The binder covers a largely helical surface of a hemerythrin from Pseudomonadota, where exposed hydrophobic and aromatic side chains lie among charged ones. It is an antibody Fv, and its heavy and light chains are each numbered sequentially rather than by an antibody convention. All structures and binding effects described here are predicted by computation, and none has been measured.

Target sequence: MSDSQSSAIPEIDIRNLVPVQRHAKIFEMVGSLKPGGAFVFINDHDPKPLHYQLEAEHPKQFSWTYLESGPHAWKIRIGKPAQ

Starting design: VH: QVQLQESGPGLVAPSQSLSITCTVSGFSLSINDVNWVRQPPGKGLEWLGMIEYNGKTYYNSALKSRLSISKDNSKSQVFLKMNSLHTDDTARYYCARFGFGGLDYWGQGTTVTVSS VL: DIVLTQSPASLSASVGETVTITCRASGNIKKYLAWYQQKQGKSPQLLVYYASRLADGVPSRFSGSGSGTQYSLKINSLQPDDFGSYYCQHLGKQSTFGGGTKLEIK

Backbone model:
């Protein structure tokens, strides 16, 4: 069993999108996640509405991890458990 | 259960103002955005504007000078005001929640008729 | 401002048929497009967002596709409850709806 860090998971910067488009893009990516998959997104503020809607509509189905918490950029990893 | 319900005046004279209240339940306005959409009889949907969870508002540019959207989070209410009504403003008015990249829950709508 | 042109404006089809409704945008909308169904006398219901993602609870016989300026909604094996009007919507700084497509029973 080897631990190799050969590539990063997908990372998207949504700061250039208007707010309604940020939701659409993020939930499209969430819907495309396979078990064990993940992606990272970068926002210009704490994306509380996205976080709350993800938990409200898909409780316990996804992980949410802050990789960076401001003050200039918020970086969040969303993951789907392997099983 | 997510619900939205519009309440409006029914009949309004031209040149007057329209006020409609959207009362929501099953979700919080402090973390959810709400949109307003209207539909004239026999015609298509027209977006009017929205108010974001943080209070920012966006309006249809063609109607912006006549529209105002506000809310009261503690009462779970969103308000639409439209000034200087014309008969062309006759329509069914909807409020709808924004979620998942679209308007995922809609009220039943309320009909407003602008007529002398 | 983006203008959305839906076609056809109306369409007749039988139960069990497959139909496609199109939505053409006046400029590149980068898949920020939703589809709605409105049954007669009722409020619209979200079917698809981001051009191709089905909303929760929407049957898999509905599918959305497209990119750039050209988008489509496909309905396989039409059911009696599928007859009604369909609208596309672009989500941006200004949100706009298409003119609608009325799907009638043949």
């Amino acid at each position: 069993m080897s631990d190799s860090q050969s590539s990063a998971i997908p990372e998207i910067d949504i700061r250039n999108l208007v707010p309604v488009q940020r939701h659409a893009k993020i939930f499209e990516m969430v819907g495309s996640l396979k078990p064990g998959g993940a992606f990272v997104f970068i926002n210009d503020h704490d994306p509380k509405p996205l976080h709350y809607q993800l938990e409200a509509e898909h409780p316990k189905q996804f992980s949410w991890t802050y990789l960076e918490s401001g003050p200039h950029a918020w970086k969040i990893r969303i993951g789907k458990p392997a099983q | 259960q997510v619900q939205l319900q519009e309440s409006g005046p029914g009949l309004v004279a031209p040149s007057q103002s329209l006020s409609i209240t959207c009362t929501v339940s099953g979700f919080s306005l402090s973390i959810n955005d709400v949109n307003w959409v209207r539909q004239p009889p026999g015609k298509g949907l027209e977006w009017l504007g929205m108010i974001e969870y943080n209070g920012k508002t966006y309006y249809n540019s063609a109607l912006k000078s006549r529209l105002s959207i506000s809310k009261d989070n503690s009462k779970s209410q969103v308000f639409l005001k439209m000034n200087s009504l014309h008969t062309d403003d006759t329509a069914r008015y909807y409020c709808a929640r924004f979620g998942f990249g679209g308007l995922d829950y809609w009220g039943q709508g309320t009909t407003v008729t602008v007529s002398s | 401002d983006i203008v959305l042109t839906q076609s056809p404006a109306s369409l007749s089809a039988s139960v069990g048929e497959t139909v496609t409704i199109t939505c053409r945008a006046s400029g590149n909308i980068k898949k920020y497009l939703a589809w709605y169904q409105q049954k007669q006398g009722k409020s619209p219901q979200l079917l698809v967002y981001y051009a191709s993602r089905l909303a929760d609870g929407v049957p898999s016989r509905f599918s959305g596709s497209g990119s750039g300026t050209q988008y489509s909604l496909k309905i396989n094996s039409l059911q009696p409850d599928d007859f009604g009007s369909y609208y596309c919507q672009h989500l941006g700084k200004q949100s706009t709806f298409g003119g609608g497509t009325k799907l009638e029973i043949k």

The covered surface has two main stretches, target L17 to S32 and target K48 to H58. The light chain lies mostly along the first, while the heavy chain reaches both. Each candidate is made from, and compared with, the best design so far, called the reference, which is initially the starting design.

The first candidate carries heavy F98→L/G99→N in CDR-H3, where F98 rests against target V20 and H23 and G99 grazes target Q53. It is predicted to bind more weakly. No reliable pose emerges, so its contacts cannot be read. Leucine may cover less surface than the ring, or asparagine may crowd the loop, but the pair does not separate these effects.

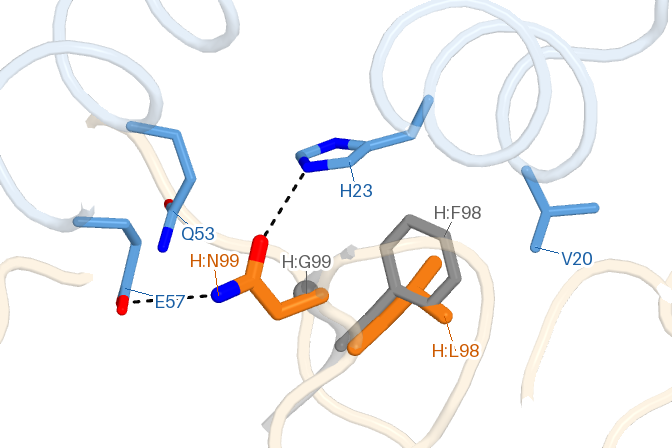
Heavy F98→L/G99→N near target V20, H23, Q53 and E57, with old side chains in gray, new ones in orange and target residues in blue. Throughout, dashed lines are the polar contacts of just the one model drawn; the text goes by what most predictions agree on, which may be fewer bonds.

Heavy F100→S replaces a CDR-H3 ring that lies against target F27 and E57. Weaker binding is predicted. The binder shifts, and S100 instead meets target H23, with a backbone hydrogen bond. New contacts form at target P19 and K48, but heavy R97 loses its salt bridge to target E57, heavy M50 leaves target V20, and heavy F98 leaves target H23. Serine is probably too small to keep the loop seated.

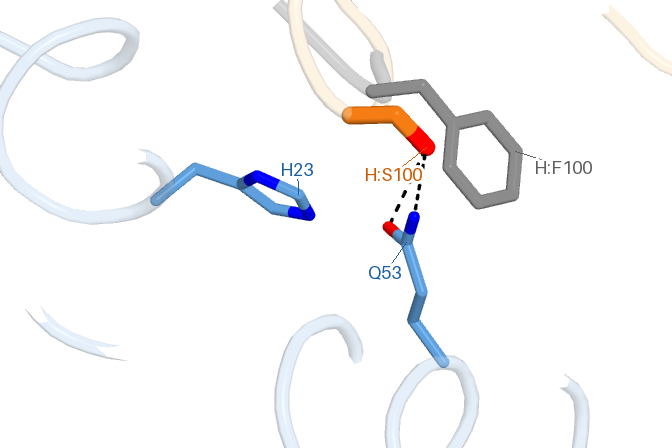
Heavy F100→S with target H23 and Q53, the old binder laid onto the new pose.

Heavy G101→S adds a side chain to the neighbouring glycine, which only brushes target H23 and A24. This candidate is predicted to bind more weakly, and its placement is uncertain. The position may have little room, or may need a backbone conformation that glycine adopts most easily.

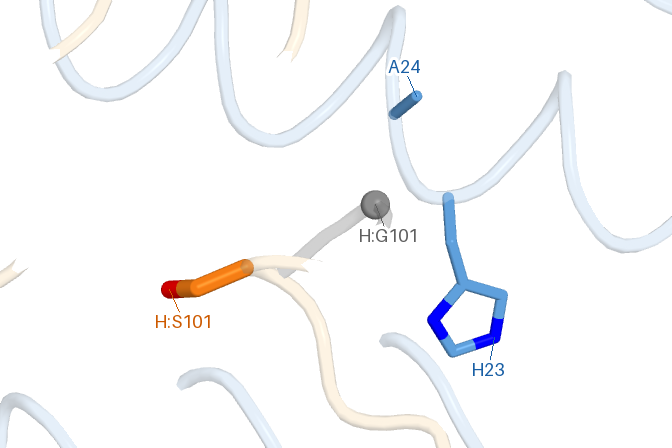
Heavy G101→S beside target H23 and A24, the variant laid onto the reference pose.

In CDR-H1, heavy I31→Y alters a residue that sits against target Y52. The candidate is predicted to bind more tightly and becomes the reference. Tyrosine keeps that contact and also reaches target K48, plausibly because its broad ring covers more of the helix. An unfavourable approach of light D56 to target E57 also disappears.

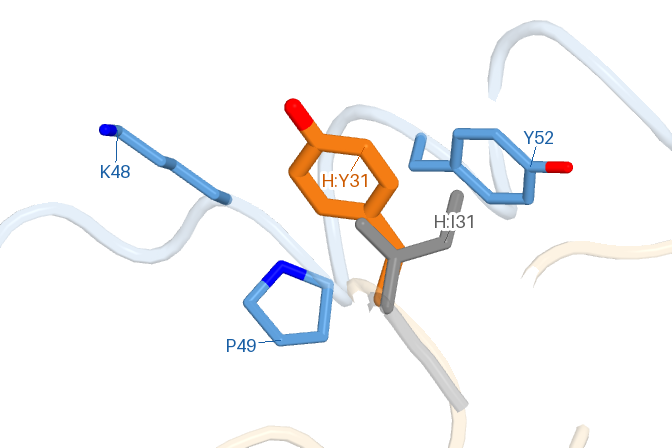
Heavy I31→Y with target K48, P49 and Y52.

Heavy F100→H exchanges the ring that now touches target F27, E57 and H58. Predicted binding is essentially unchanged, and the reference stays. Histidine packs against target F27, Q53 and E57 and hydrogen-bonds to target H58. Set beside the serine result, this suggests that a flat ring suits the site and that some polarity is tolerated.

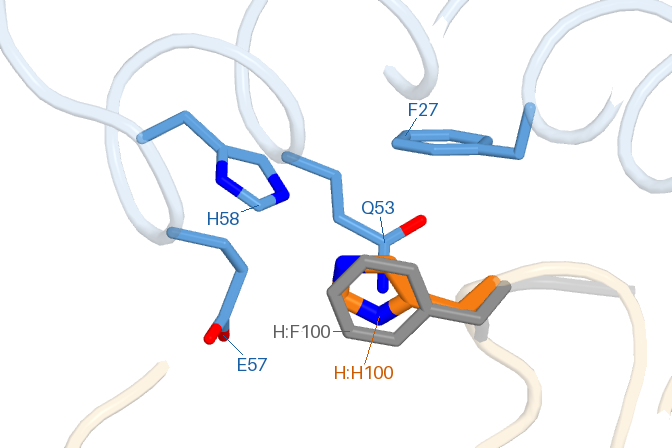
Heavy F100→H among target F27, Q53, E57 and H58.

Light Y32→V changes a CDR-L1 residue that spans target L17, Q21 and A24. The result is a design predicted to bind much more weakly, with no dependable pose. Some feature of the tyrosine that valine lacks evidently matters, although this mutation alone cannot say which.

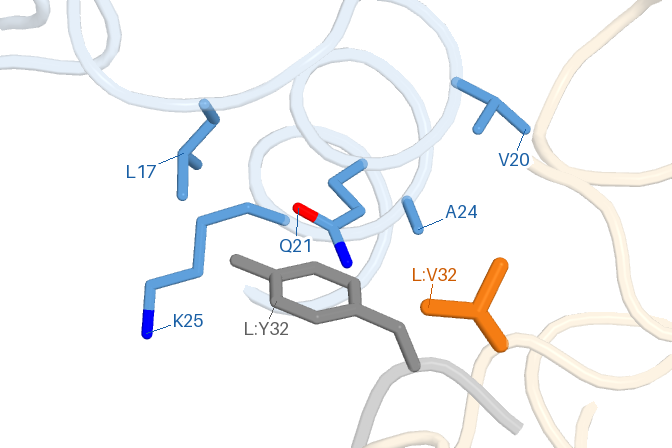
Light Y32→V with target L17, V20, Q21, A24 and K25.

The next candidate combines heavy Y58→E/G99→Y. Y58, in CDR-H2, makes only glancing contact with target P19, as G99 does with target Q53. Binding is predicted to be much weaker. E58 has no persistent partner, while Y99 lies against target F27, Q53 and E57 and hydrogen-bonds to the Q53 backbone. Heavy F100 loses its contact with target E57, so the new ring may compete with its neighbour, although the glutamate could also be responsible.

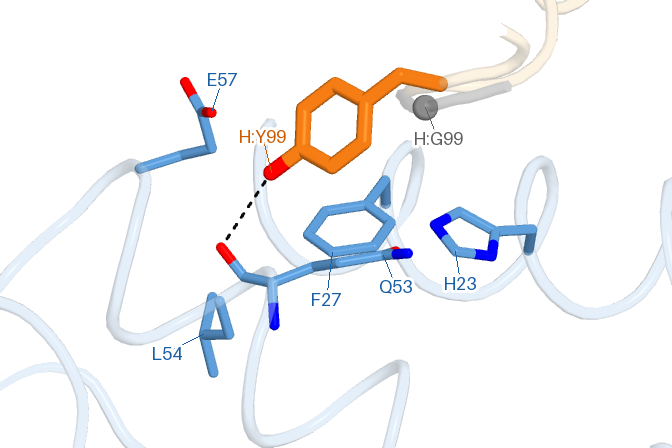
Heavy G99→Y with target H23, F27, Q53, L54 and E57.

Heavy Y53→M/light H90→R changes a CDR-H2 ring resting on target P49 and a CDR-L3 residue that just reaches target Q21. This pair is predicted to bind far more weakly and yields no trustworthy pose. Aromatic rings pack well on proline, so losing the tyrosine may be costly, but the long, charged arginine might equally disturb CDR-L3.

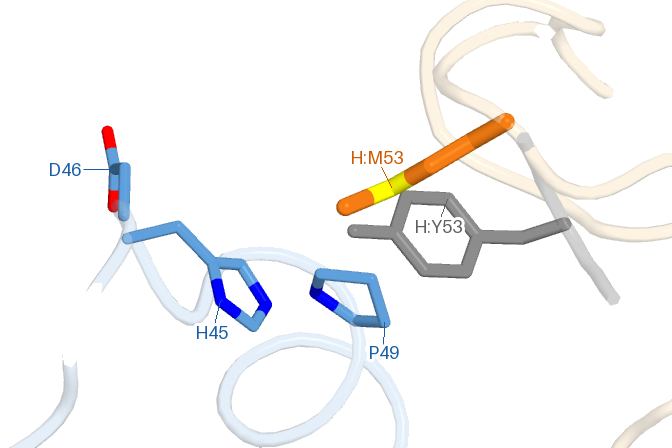
Heavy Y53→M near target H45, D46 and P49.

Heavy Y53→T/light D56→Y alters the same ring on target P49, together with a CDR-L2 aspartate that skims target H58. Much weaker binding is again predicted, and the pose is unresolved. Loss of heavy Y53 is common to both candidates, which implicates the ring without isolating its effect.

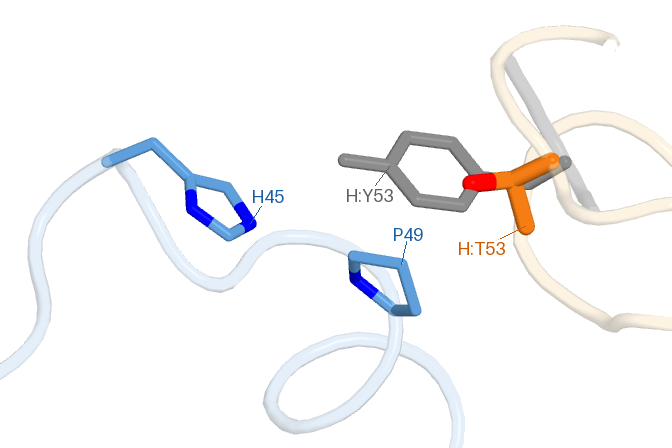
Heavy Y53→T near target H45 and P49, the variant laid onto the reference pose.

In heavy N32→Y/light Y50→K, the CDR-H1 asparagine has only a marginal contact with target Y52. The CDR-L2 tyrosine covers target A24, K25 and E28 and hydrogen-bonds to K25. The candidate is predicted to bind much more tightly and replaces the reference. Heavy Y32 packs against target Y52 and Q53 and hydrogen-bonds to target E57, while heavy Y31 trades its contact with target K48 for a backbone hydrogen bond to target Q53. Light K50 preserves the earlier packing and forms a salt bridge with target E28, despite lying near the like-charged target K25. Both added aromatic coverage and charge pairing could explain the gain, and neither mutation can be credited alone.

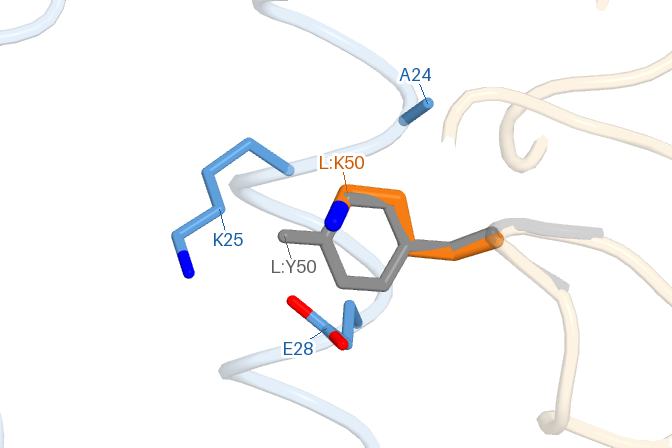
Light Y50→K with target A24, K25 and E28.

Light Y32→F removes only the hydroxyl from the ring against target L17, Q21 and A24. The candidate is predicted to bind far more weakly, and no convincing pose is found. Since valine and phenylalanine both lack the hydroxyl, that group appears important. The modelled contacts do not explain why, as they show no hydrogen bond from this tyrosine to the target.

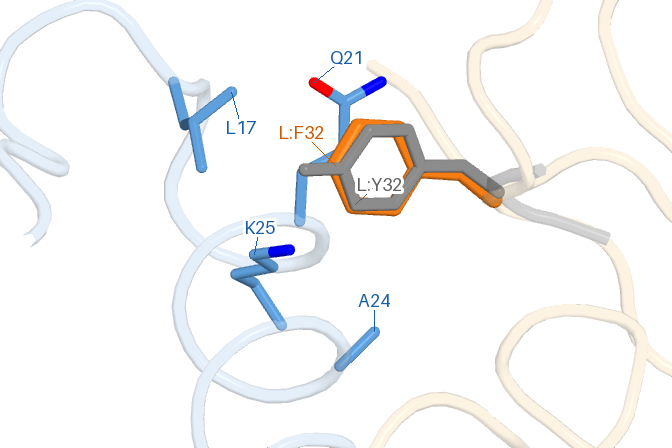
Light Y32→F with target L17, Q21, A24 and K25, the variant laid onto the reference pose.

Heavy G101→E/light K50→T changes the glycine that brushes target A24 and the lysine that covers target A24, K25 and E28. The prediction is for much weaker binding. E101 finds no stable contact, and T50 touches only target E28, without a salt bridge. Light Y49 also leaves target F27, and heavy D104 comes near the like-charged target E57. The lost charge pair and the replaced glycine may both contribute.

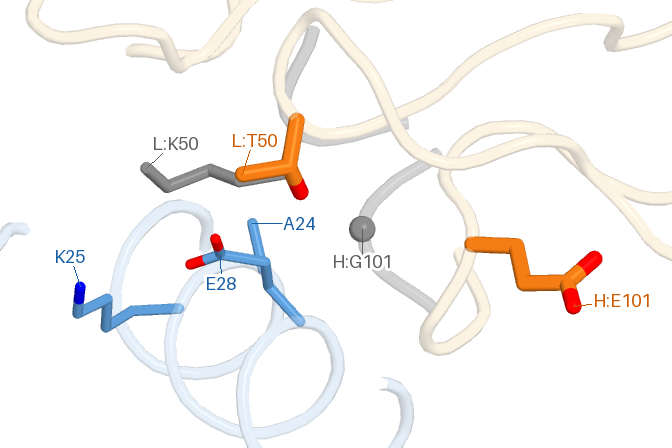
Heavy G101→E/light K50→T with target A24, K25 and E28.

Heavy F100→L/G101→L replaces the ring, which in this reference touches target E57 and H58, and the glycine beside target A24. This design is predicted to bind more weakly. L100 packs against target F27, Q53 and E57, but L101 makes no lasting contact, and light Y49 again loses target F27. That loss accompanies both large replacements of heavy G101, hinting that bulk there disturbs nearby packing. The effect of L100 itself remains unknown.

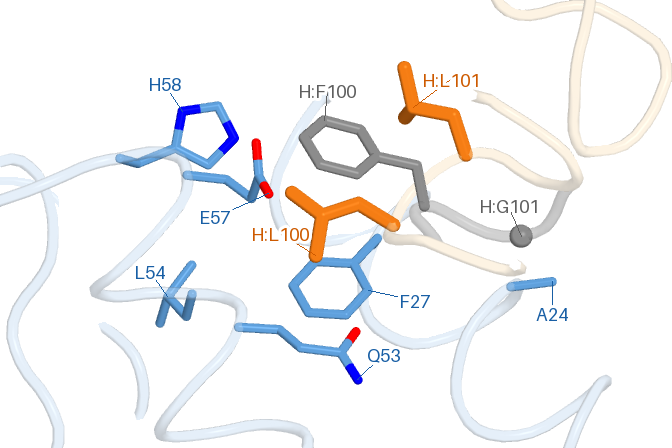
Heavy F100→L/G101→L with target A24, F27, Q53, L54, E57 and H58.

Heavy Y58→P/light A55→L changes the tyrosine that grazes target P19 and a CDR-L2 alanine with no consistent target contact. Predicted to bind more tightly, this candidate becomes the reference. Neither new residue steadily touches the target. Heavy Y32 loses its hydrogen bond to target E57, heavy E52 leaves target P19, and heavy D104 approaches target E57. These contacts do not account for the gain, which might arise from loop shape or packing within the antibody.

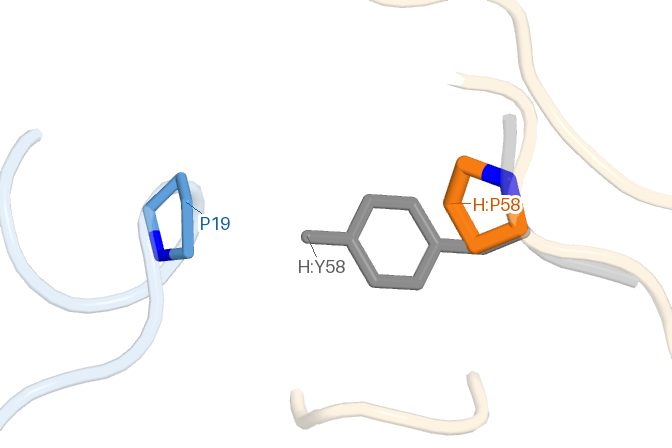
Heavy Y58→P near target P19.

Light D56→S removes the charge from the residue that skims target H58. The candidate is predicted to bind about as tightly as the reference, which is retained. Serine makes no regular contact, suggesting that the aspartate contributes little from this peripheral position.

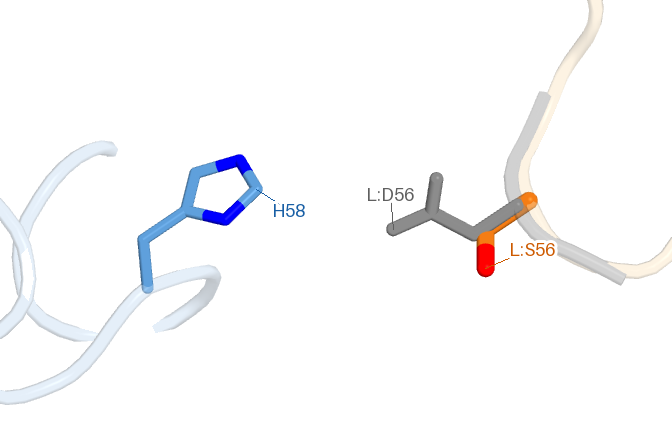
Light D56→S near target H58.

The best design overall therefore carries heavy I31→Y/N32→Y/Y58→P and light Y50→K/A55→L. It is predicted to bind much more tightly than the starting design, and its interface is modelled with confidence.

Final design: VH: QVQLQESGPGLVAPSQSLSITCTVSGFSLSYYDVNWVRQPPGKGLEWLGMIEYNGKTPYNSALKSRLSISKDNSKSQVFLKMNSLHTDDTARYYCARFGFGGLDYWGQGTTVTVSS VL: DIVLTQSPASLSASVGETVTITCRASGNIKKYLAWYQQKQGKSPQLLVYKASRLLDGVPSRFSGSGSGTQYSLKINSLQPDDFGSYYCQHLGKQSTFGGGTKLEIK

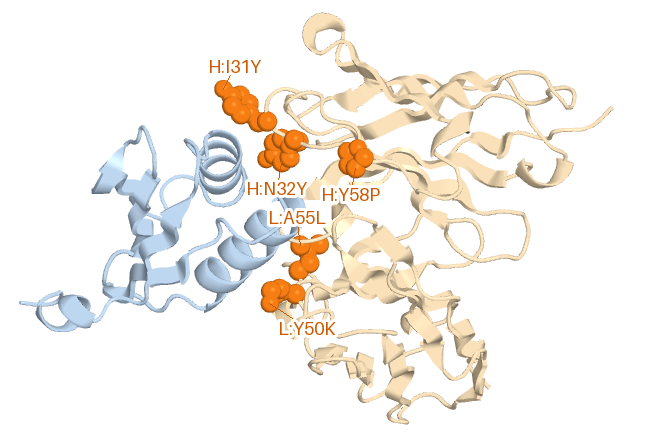
The final complex, with the target in pale blue, the binder in pale orange and side chains that differ from the start as orange spheres.

Against this target, the predictions favor broad aromatic coverage. Tyrosines at heavy 31, 32 and 53 cover target P49, Y52 and Q53. Heavy F98 and M50 cover target V20, with F98 also on target H23. Heavy 100 suits a ring, either phenylalanine or histidine, against target F27 and E57, with light Y49 also on F27. Light 32, over target L17, Q21 and A24, appears to need tyrosine specifically.

The favored design also pairs positive side chains with the target's glutamates, heavy R97 with E57 and light K50 with E28. Light R53 hydrogen-bonds to target G31 and S32, and the backbone of light L91 to target Q21, although R97, R53 and L91 are never varied. Heavy P58 and light L55 are favored as a pair, without steady target contact.

The predictions argue against shrinking heavy F100 to serine, replacing light Y32 or adding a side chain at heavy G101. On the less direct evidence of paired mutations, they also argue against enlarging heavy G99 or giving up heavy Y53, heavy F98 or the charge of light K50.